The target is a DUF488 domain-containing protein from Pseudomonadota.

Target sequence: MKTSYFAKYKNGDGAISIATYPPRYLRGKIVSYPPLAPQFNFRIPYDEYVVKYQEQLSKLDPQKVWDDLHQLANGAEPVLLCYEAPPFDKVNFCHRFMAAEWLEKELGAKIIEWTPNTYQYKDWK

Starting binder sequence: MSAFLRRFLAQFSPDDRRFFERNFNRLRRRYSEDTADNIVYQIAKYLKAGGSRADAREMFEDILQ

Predicted complex (target, then binder):
């Protein structure tokens, strides 16, 4: 499973939007997975955002989320999409790396950002 | 438009800020201020990430349909 952003991966196989307002005009082929989209006001500072998103994730079954994502990808590797381009910090951040860290922690999964330049969420501080 | 969004949009050109303000006002005809702020914020992040102005326009049109 990988992560990316709409401006980079909008037409790729296995694309799954986890944005609250996904760009459906991008060929109508981008399916959505709403349980991983922020269900709170996300115009807030990073530290508050992390707390709210972790609370949202705590209500989910990580194995069910994993299985749902693979079913939506329909035989392709799932690629979770939202808007922000790396590199990330406390000003420029996206819930997709929080979802990735959660799945890695709960399931032992390996998740990387799909880019020409390798970038891993584990190396961000 | 919220103060948070105005501060975020300050990094964009005057033309882009006008584009976002026009679409915010269009969204406010159908959506709350909080919802319109969130929509504009996400689409502005698309532009910041290297997305096209044409794509951003289409995103607004899809939501306004």
């Amino acid at each position: 499973m990988k992560t990316s952003y709409f401006a980079k991966y909008k037409n790729g196989d296995g694309a799954i939007s986890i944005a609250t307002y996904p760009p459906r005009y991008l060929r109508g082929k981008i399916v959505s997975y709403p349980p991983l989209a922020p269900q709170f006001n996300f115009r807030i500072p990073y530290d508050e955002y992390v707390v709210k998103y972790q609370e949202q994730l705590s209500k989910l079954d990580p194995q069910k989320v994993w299985d749902d994502l693979h079913q939506l990808a329909n035989g392709a590797e799932p690629v979770l999409l939202c808007y922000e381009a790396p590199p990330f910090d406390k000003v420029n951040f996206c819930h997709r790396f929080m979802a990735a860290e959660w799945l890695e922690k709960e399931l032992g999964a390996k998740i990387i950002e799909w880019t020409p330049n390798t970038y891993q969420y584990k190396d961000w501080k | 438009m919220s103060a948070f969004l105005r501060r975020f949009l300050a990094q964009f050109s005057p033309d882009d800020r006008r584009f976002f303000e026009r679409n915010f006002n269009r969204l406010r005809r159908r959506y709350s201020e909080d919802t319109a702020d969130n929509i504009v914020y996400q689409i502005a992040k698309y532009l910041k990430a290297g997305g096209s102005r044409a794509d951003a326009r289409e995103m607004f049109e899809d939501i306004l349909q």

All structures and changes in binding described here are computed predictions, not measurements.

## Round 1: N38D and A49V

With N38D and A49V, both in helix 3, the binder is predicted to bind much more weakly than the starting design. N38 lies against the target's F42 and hydrogen-bonds to its R43, while A49 fits against the target's Y5 and A85. The variant has no reliable docked position, so its contacts cannot be read. An added charge at 38 or a branched side chain at 49 could be responsible. The starting design remains the current lead.

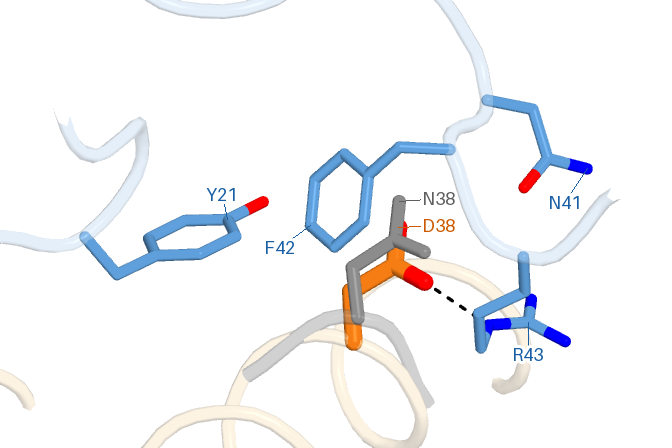
N38D beside target Y21, N41, F42 and R43, with the old side chain in gray, the new one in orange and target residues in blue. These views use one predicted model apiece and draw its polar contacts as dashes; only those that persist from model to model count as bonds in the text.

## Round 2: P14E and I63W

P14E in helix 2 and I63W in helix 4 give a design that is predicted to bind more tightly. Position 14 has no consistent contact with the target as either residue. I63 has none either, but W63 reaches the target's Y21 and R24. A broad indole ring suits aromatic and arginine neighbors, making W63 the likelier contributor, though it is not tested alone. Elsewhere, binder Y46 gains a hydrogen bond to target K10, and binder Q42 loses one to the backbone of target Y21. Both changes enter the current lead.

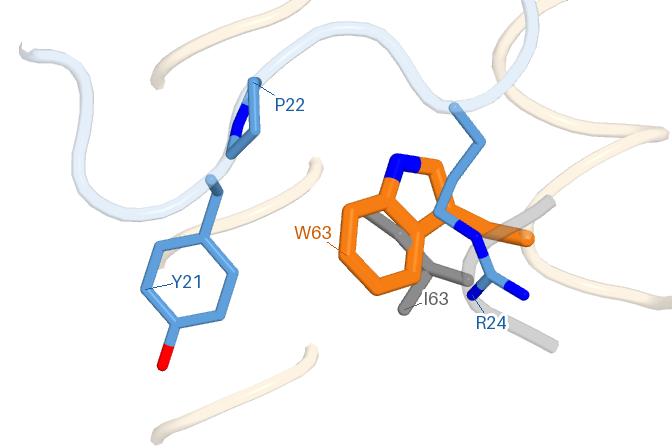
I63W with target Y21, P22 and R24.

## Round 3: S2N and I39R

The pair S2N and I39R is predicted to bind far more weakly than the current lead. S2, in a loop at the binder's start, only grazes target R43, whereas I39 in helix 3 rests on target Y21. The variant cannot be placed with confidence. Replacing a compact hydrophobic contact with a long, charged side chain seems the more probable cause, but the two changes are not separated. Neither is kept.

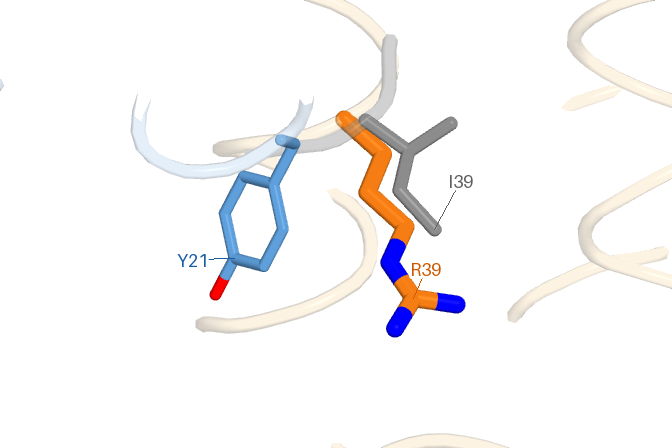
I39R next to target Y21.

## Round 4: N38M

On its own, N38M is predicted to weaken binding. In the current lead, N38 touches the target's Y21 and F42 and hydrogen-bonds to its R43. Methionine contacts all three but does not make the hydrogen bond. This suggests that the polar link is worth more here than a greasier side chain, despite the aromatic neighbors. N38 stays.

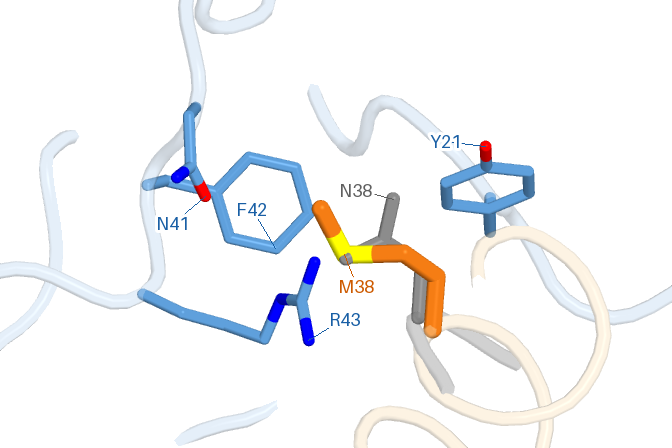
N38M among target Y21, N41, F42 and R43.

## Round 5: D34E and Q42L

Combining D34E and Q42L in helix 3 leaves predicted binding about the same. D34 forms a salt bridge with target R43, which the longer E34 only brushes. L42 meets the same target rings as Q42 does: Y21, F42 and Y83. Either both changes matter little, or a more hydrophobic contact at 42 offsets the lost salt bridge. The current lead is unchanged.

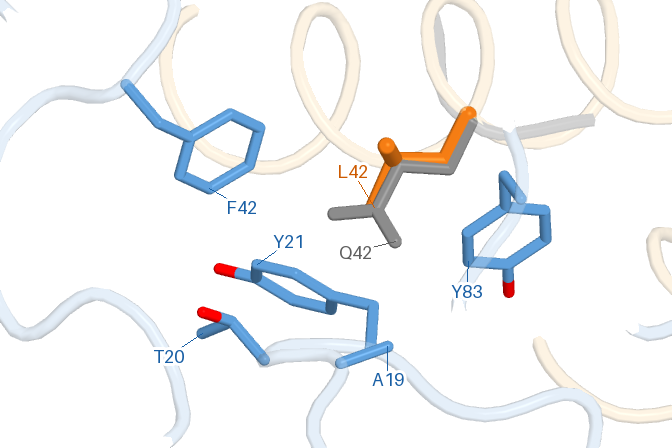
Q42L with target A19, T20, Y21, F42 and Y83.

## Round 6: N38D and A49L

When N38D is paired with A49L, the binder is predicted to bind much more weakly. As in round 1, no trustworthy complex emerges to compare with N38's hydrogen bond to target R43 or A49's fit against target Y5 and A85. Both rounds put aspartate at 38 and enlarge residue 49, so they cannot distinguish an unsuitable charge from crowding. Both changes are dropped.

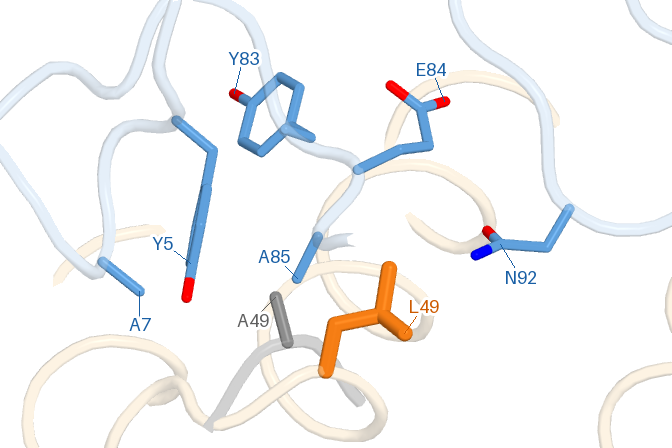
A49L with target Y5, A7, Y83, E84, A85 and N92.

## Round 7: K45H and A49Y

A design carrying K45H and A49Y is predicted to bind far more weakly. K45, in helix 3, forms a salt bridge with target E84, which a shorter and mostly neutral histidine is unlikely to reproduce. Tyrosine needs much more room than A49 occupies beside target Y5 and A85. The variant's placement is too uncertain to confirm either idea. Three larger residues at 49 have now accompanied large predicted losses, which hints at a tight space, although each came with a second change. The current lead stands.

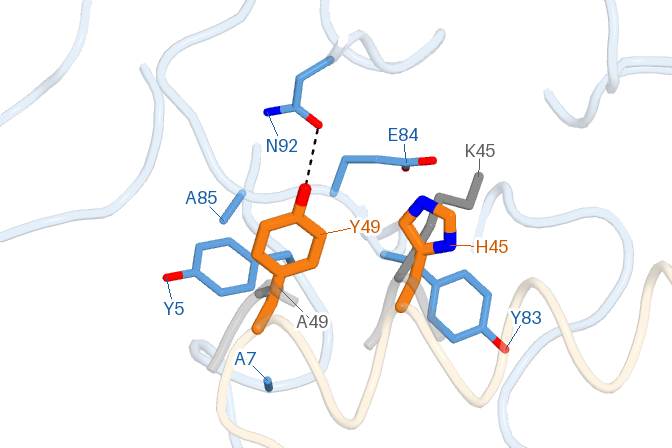
A49Y and K45H with target Y5, A7, Y83, E84, A85 and N92.

## Round 8: Q42D

Q42D makes little difference to predicted binding. Of the three target rings that Q42 touches, aspartate keeps Y83 and gives up Y21 and F42. Binder D62 also stops resting against target Y25. Since these losses come at no clear cost, the glutamine's longer reach appears to contribute little. The change is not adopted.

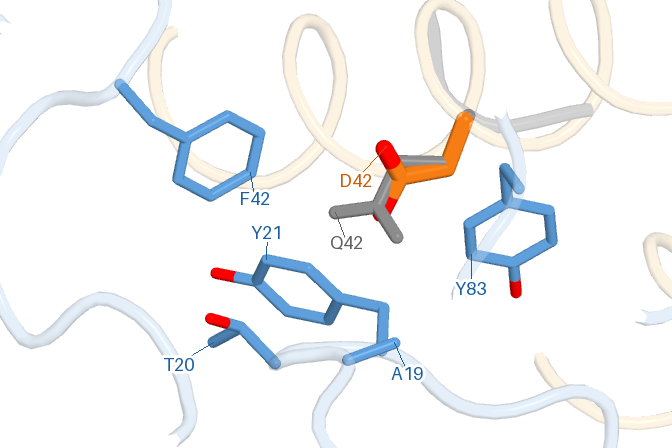
Q42D with target A19, T20, Y21, F42 and Y83.

## Round 9: F4Y and K45M

Together, F4Y in helix 1 and K45M in helix 3 yield a binder predicted to bind more weakly. Either ring at position 4 lies against target R43. M45 touches the target's Y83 and E84 but has no charge to sustain K45's salt bridge with E84. Binder Q42 regains its hydrogen bond to the backbone of target Y21. The missing salt bridge is the most evident explanation, though the added hydroxyl at 4 may play a part. The current lead keeps F4 and K45.

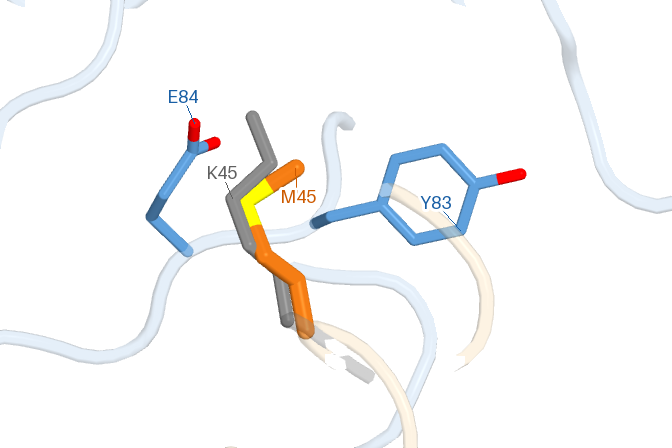
K45M beside target Y83 and E84.

## Round 10: N38E and M59K

With N38E and M59K, predicted binding becomes much weaker. M59, in helix 4, nestles against the target's P23 and Y25, a largely nonpolar surface where lysine's charge could be costly. Glutamate replaces the neutral amide that links N38 to target R43. No dependable binding arrangement is found, so the loss cannot be assigned to either change. Still, an acid at 38 has accompanied a large drop every time, despite the nearby arginine. Neither change is carried forward.

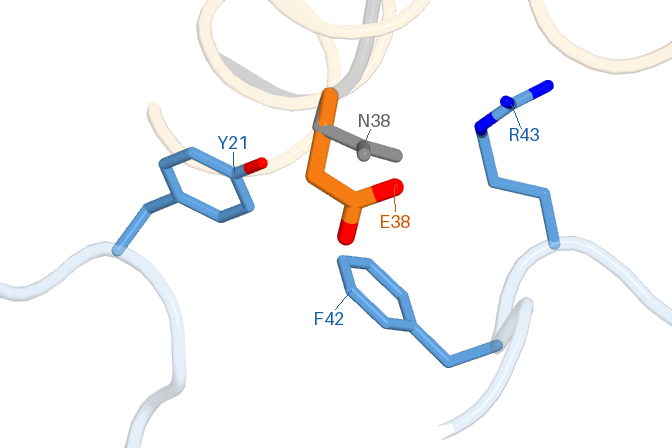
N38E with target Y21, F42 and R43, the variant laid onto the earlier design's pose.

## Round 11: D37E and D62S

After D37E in helix 3 and D62S in helix 4, the binder is predicted to bind more tightly. Both acids at 37 form a salt bridge with target R43. D62 touches the target's R24 and Y25 and hydrogen-bonds to the Y25 backbone, while S62 keeps only a side-by-side contact with Y25. The contacts do not explain the gain. Glutamate may reach R43 more comfortably, or serine may be easier to shield from water than aspartate. Both changes join the current lead.

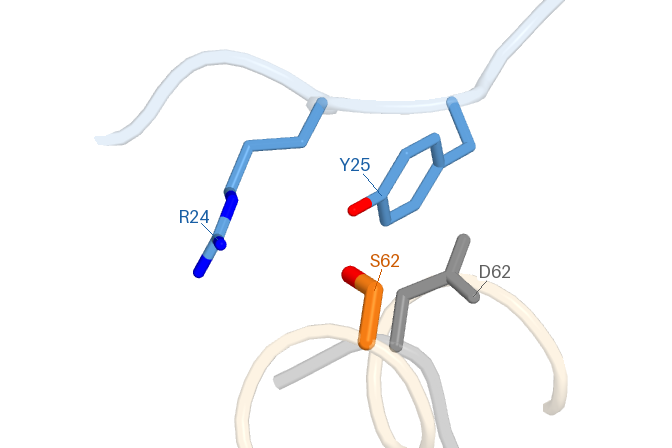
D62S with target R24 and Y25.

## Round 12: E37D and Y46L

The reversal E37D, made together with Y46L, is predicted to bind more weakly than the current lead. The salt bridge from position 37 to target R43 survives. Y46, in helix 3, spans the target's F6, A7 and Y83, but leucine reaches only Y83. Binder D55 picks up a contact with target Y25. Losing the ring's broad coverage is a plausible cause, although undoing part of round 11 may also cost something. E37 and Y46 are retained.

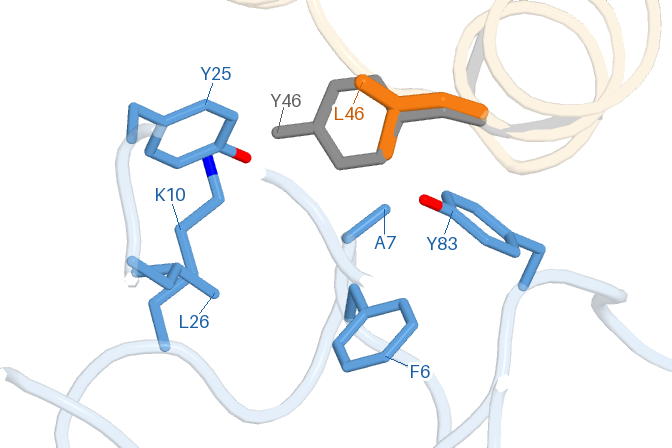
Y46L with target F6, A7, K10, Y25, L26 and Y83.

## Round 13: Y46K

The single change Y46K is predicted to make binding far weaker. The variant has no convincing docked position, and this time the effect belongs to one residue. Lysine puts a flexible, positively charged chain where a flat ring meets the target's F6, A7 and Y83, close to target K10. Taken with round 12, this suggests that the site favors a large aromatic side chain and tolerates a positive charge poorly. Y46 stays.

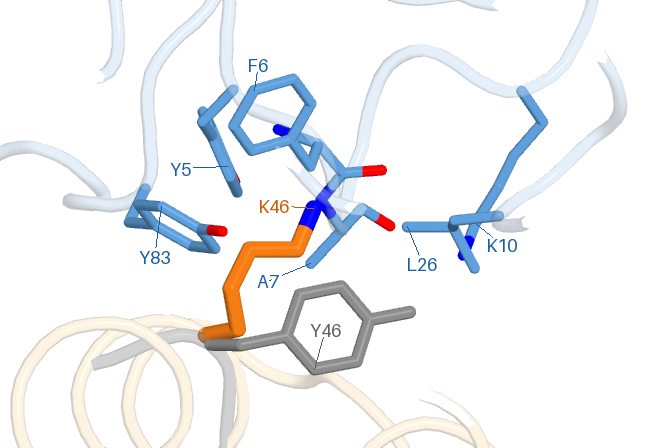
Y46K with target Y5, F6, A7, K10, L26 and Y83, the variant laid onto the earlier design's pose.

## Round 14: Q42A

With Q42A alone, the binder is predicted to bind more tightly. In the current lead, Q42 touches the target's Y21, F42 and Y83 and hydrogen-bonds to the Y21 backbone. Alanine keeps only the Y83 contact, while binder D55 gains one with target Y25.

Contacts alone do not account for the improvement. Alanine favors helices and avoids burying a polar group or immobilizing a long side chain. That would fit the earlier level results, since aspartate is still polar and leucine, tried alongside D34E, is still bulky. Q42A becomes part of the current lead.

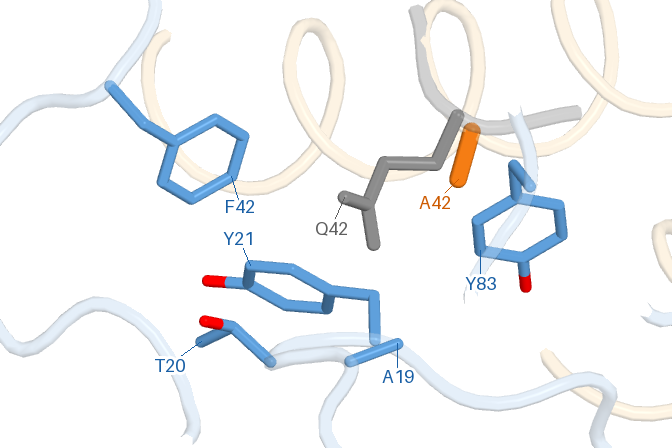
Q42A with target A19, T20, Y21, F42 and Y83.

## Round 15: N38M and E58A

Adding N38M and E58A produces a design predicted to bind more weakly. M38 again touches the target's Y21, F42 and R43 without the hydrogen bond that N38 makes to R43. Position 58, in helix 4, contacts target Y25 as either residue, and binder Y31 gains a hydrogen bond to target R24. Round 4 points to N38M as the likely cause, leaving the effect of E58A unknown. Both are discarded.

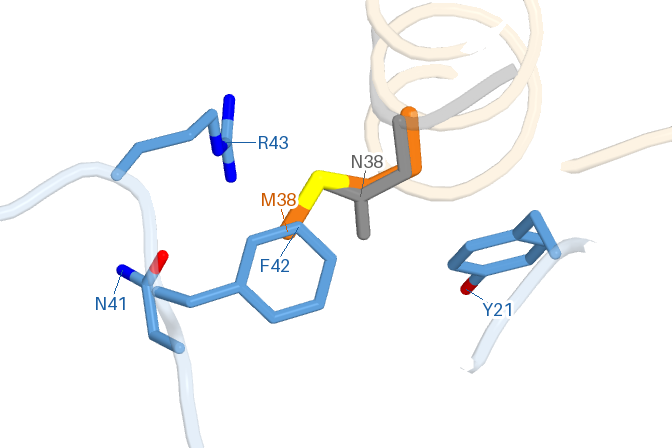
N38M with target Y21, N41, F42 and R43.

## Round 16: N38M

Tried by itself on the current lead, N38M is once more predicted to bind more weakly. The binder shifts on the target, and M38 meets the target's Y21, F42 and Y83, with no link to R43. Binder Y41 loses its contacts with target F42 and R43, and binder D55 leaves target Y25. The asparagine's hydrogen bond may therefore help hold helix 3 in position. N38 is kept.

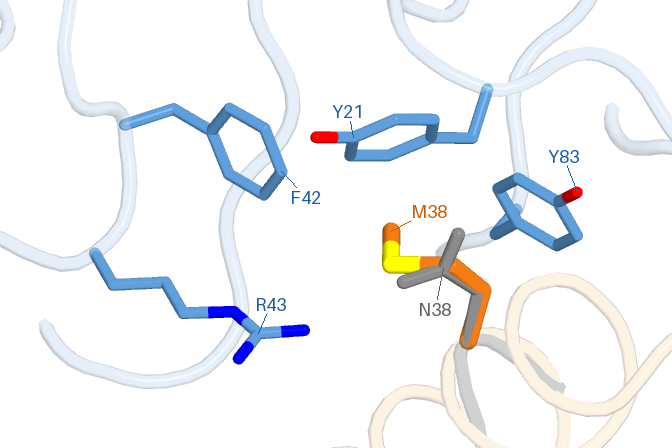
N38M with target Y21, F42, R43 and Y83, the old binder laid onto the new pose.

## Round 17: T35K and N38M

T35K and N38M, both in helix 3, are together predicted to weaken binding. T35 scarcely reaches target Y21. K35 lies against that ring, but binder I39 loses its own contact with it. M38 touches the target's Y21, F42 and R43 and again lacks the hydrogen bond. The lysine appears to trade one contact for another without making up for the methionine, and the current lead carries on unaltered.

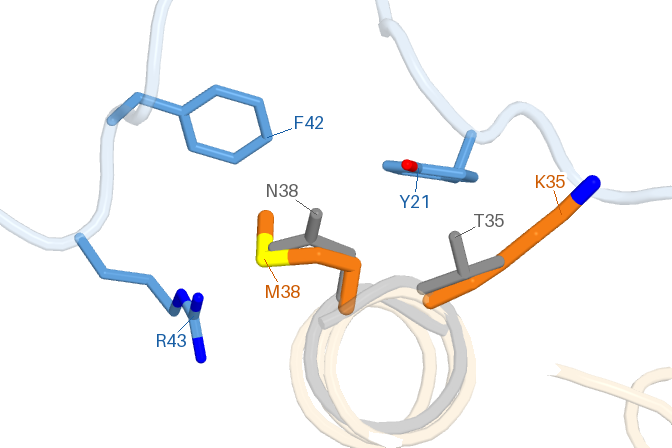
N38M and T35K with target Y21, F42 and R43.

## The final design

The best design overall comes from round 14 and carries P14E, D37E, Q42A, D62S and I63W. It is predicted to bind much more tightly than the starting design, with a confidently modelled interface.

Final binder sequence: MSAFLRRFLAQFSEDDRRFFERNFNRLRRRYSEDTAENIVYAIAKYLKAGGSRADAREMFESWLQ

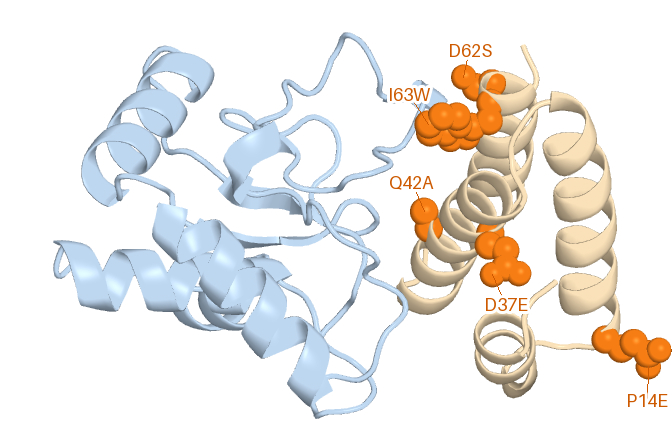
The whole final complex, with the target in pale blue, the binder in pale orange and the side chains that differ from the start as orange spheres.

## What this target wants from a binder

The predictions favor an interface carried by helices 3 and 4. Target R43 is surrounded by salt bridges from binder D34 and E37, the rings of binder F4 and Y41, and a hydrogen bond from binder N38. The neutral amide at 38 is well supported, since methionine lowers predicted binding in every setting tried.

Further along helix 3, the predictions favor a small alanine at 42 and an aromatic ring at 46, against target F6, A7 and Y83. These preferences have support from single changes. Paired changes suggest keeping hydrophobic I39 on target Y21, positive K45 opposite target E84, and small A49 against target Y5 and A85.

On helix 4, the favored design places nonpolar M59 against target P23 and Y25, the large ring of W63 against target Y21 and R24, and a small serine at 62, which ends up beside R24. The evidence for each comes from paired changes. Binder D55 adds a salt bridge to target K10 and, with binder E58, flanks target Y25.

The clearest things to avoid, by these predictions, are lysine at 46 and methionine at 38. Acids at 38, positive charges at 39 or 59, loss of the charge at 45 and added bulk at 49 are also suspect, though none is isolated. More contacts do not by themselves mean tighter predicted binding, as alanine at 42 shows.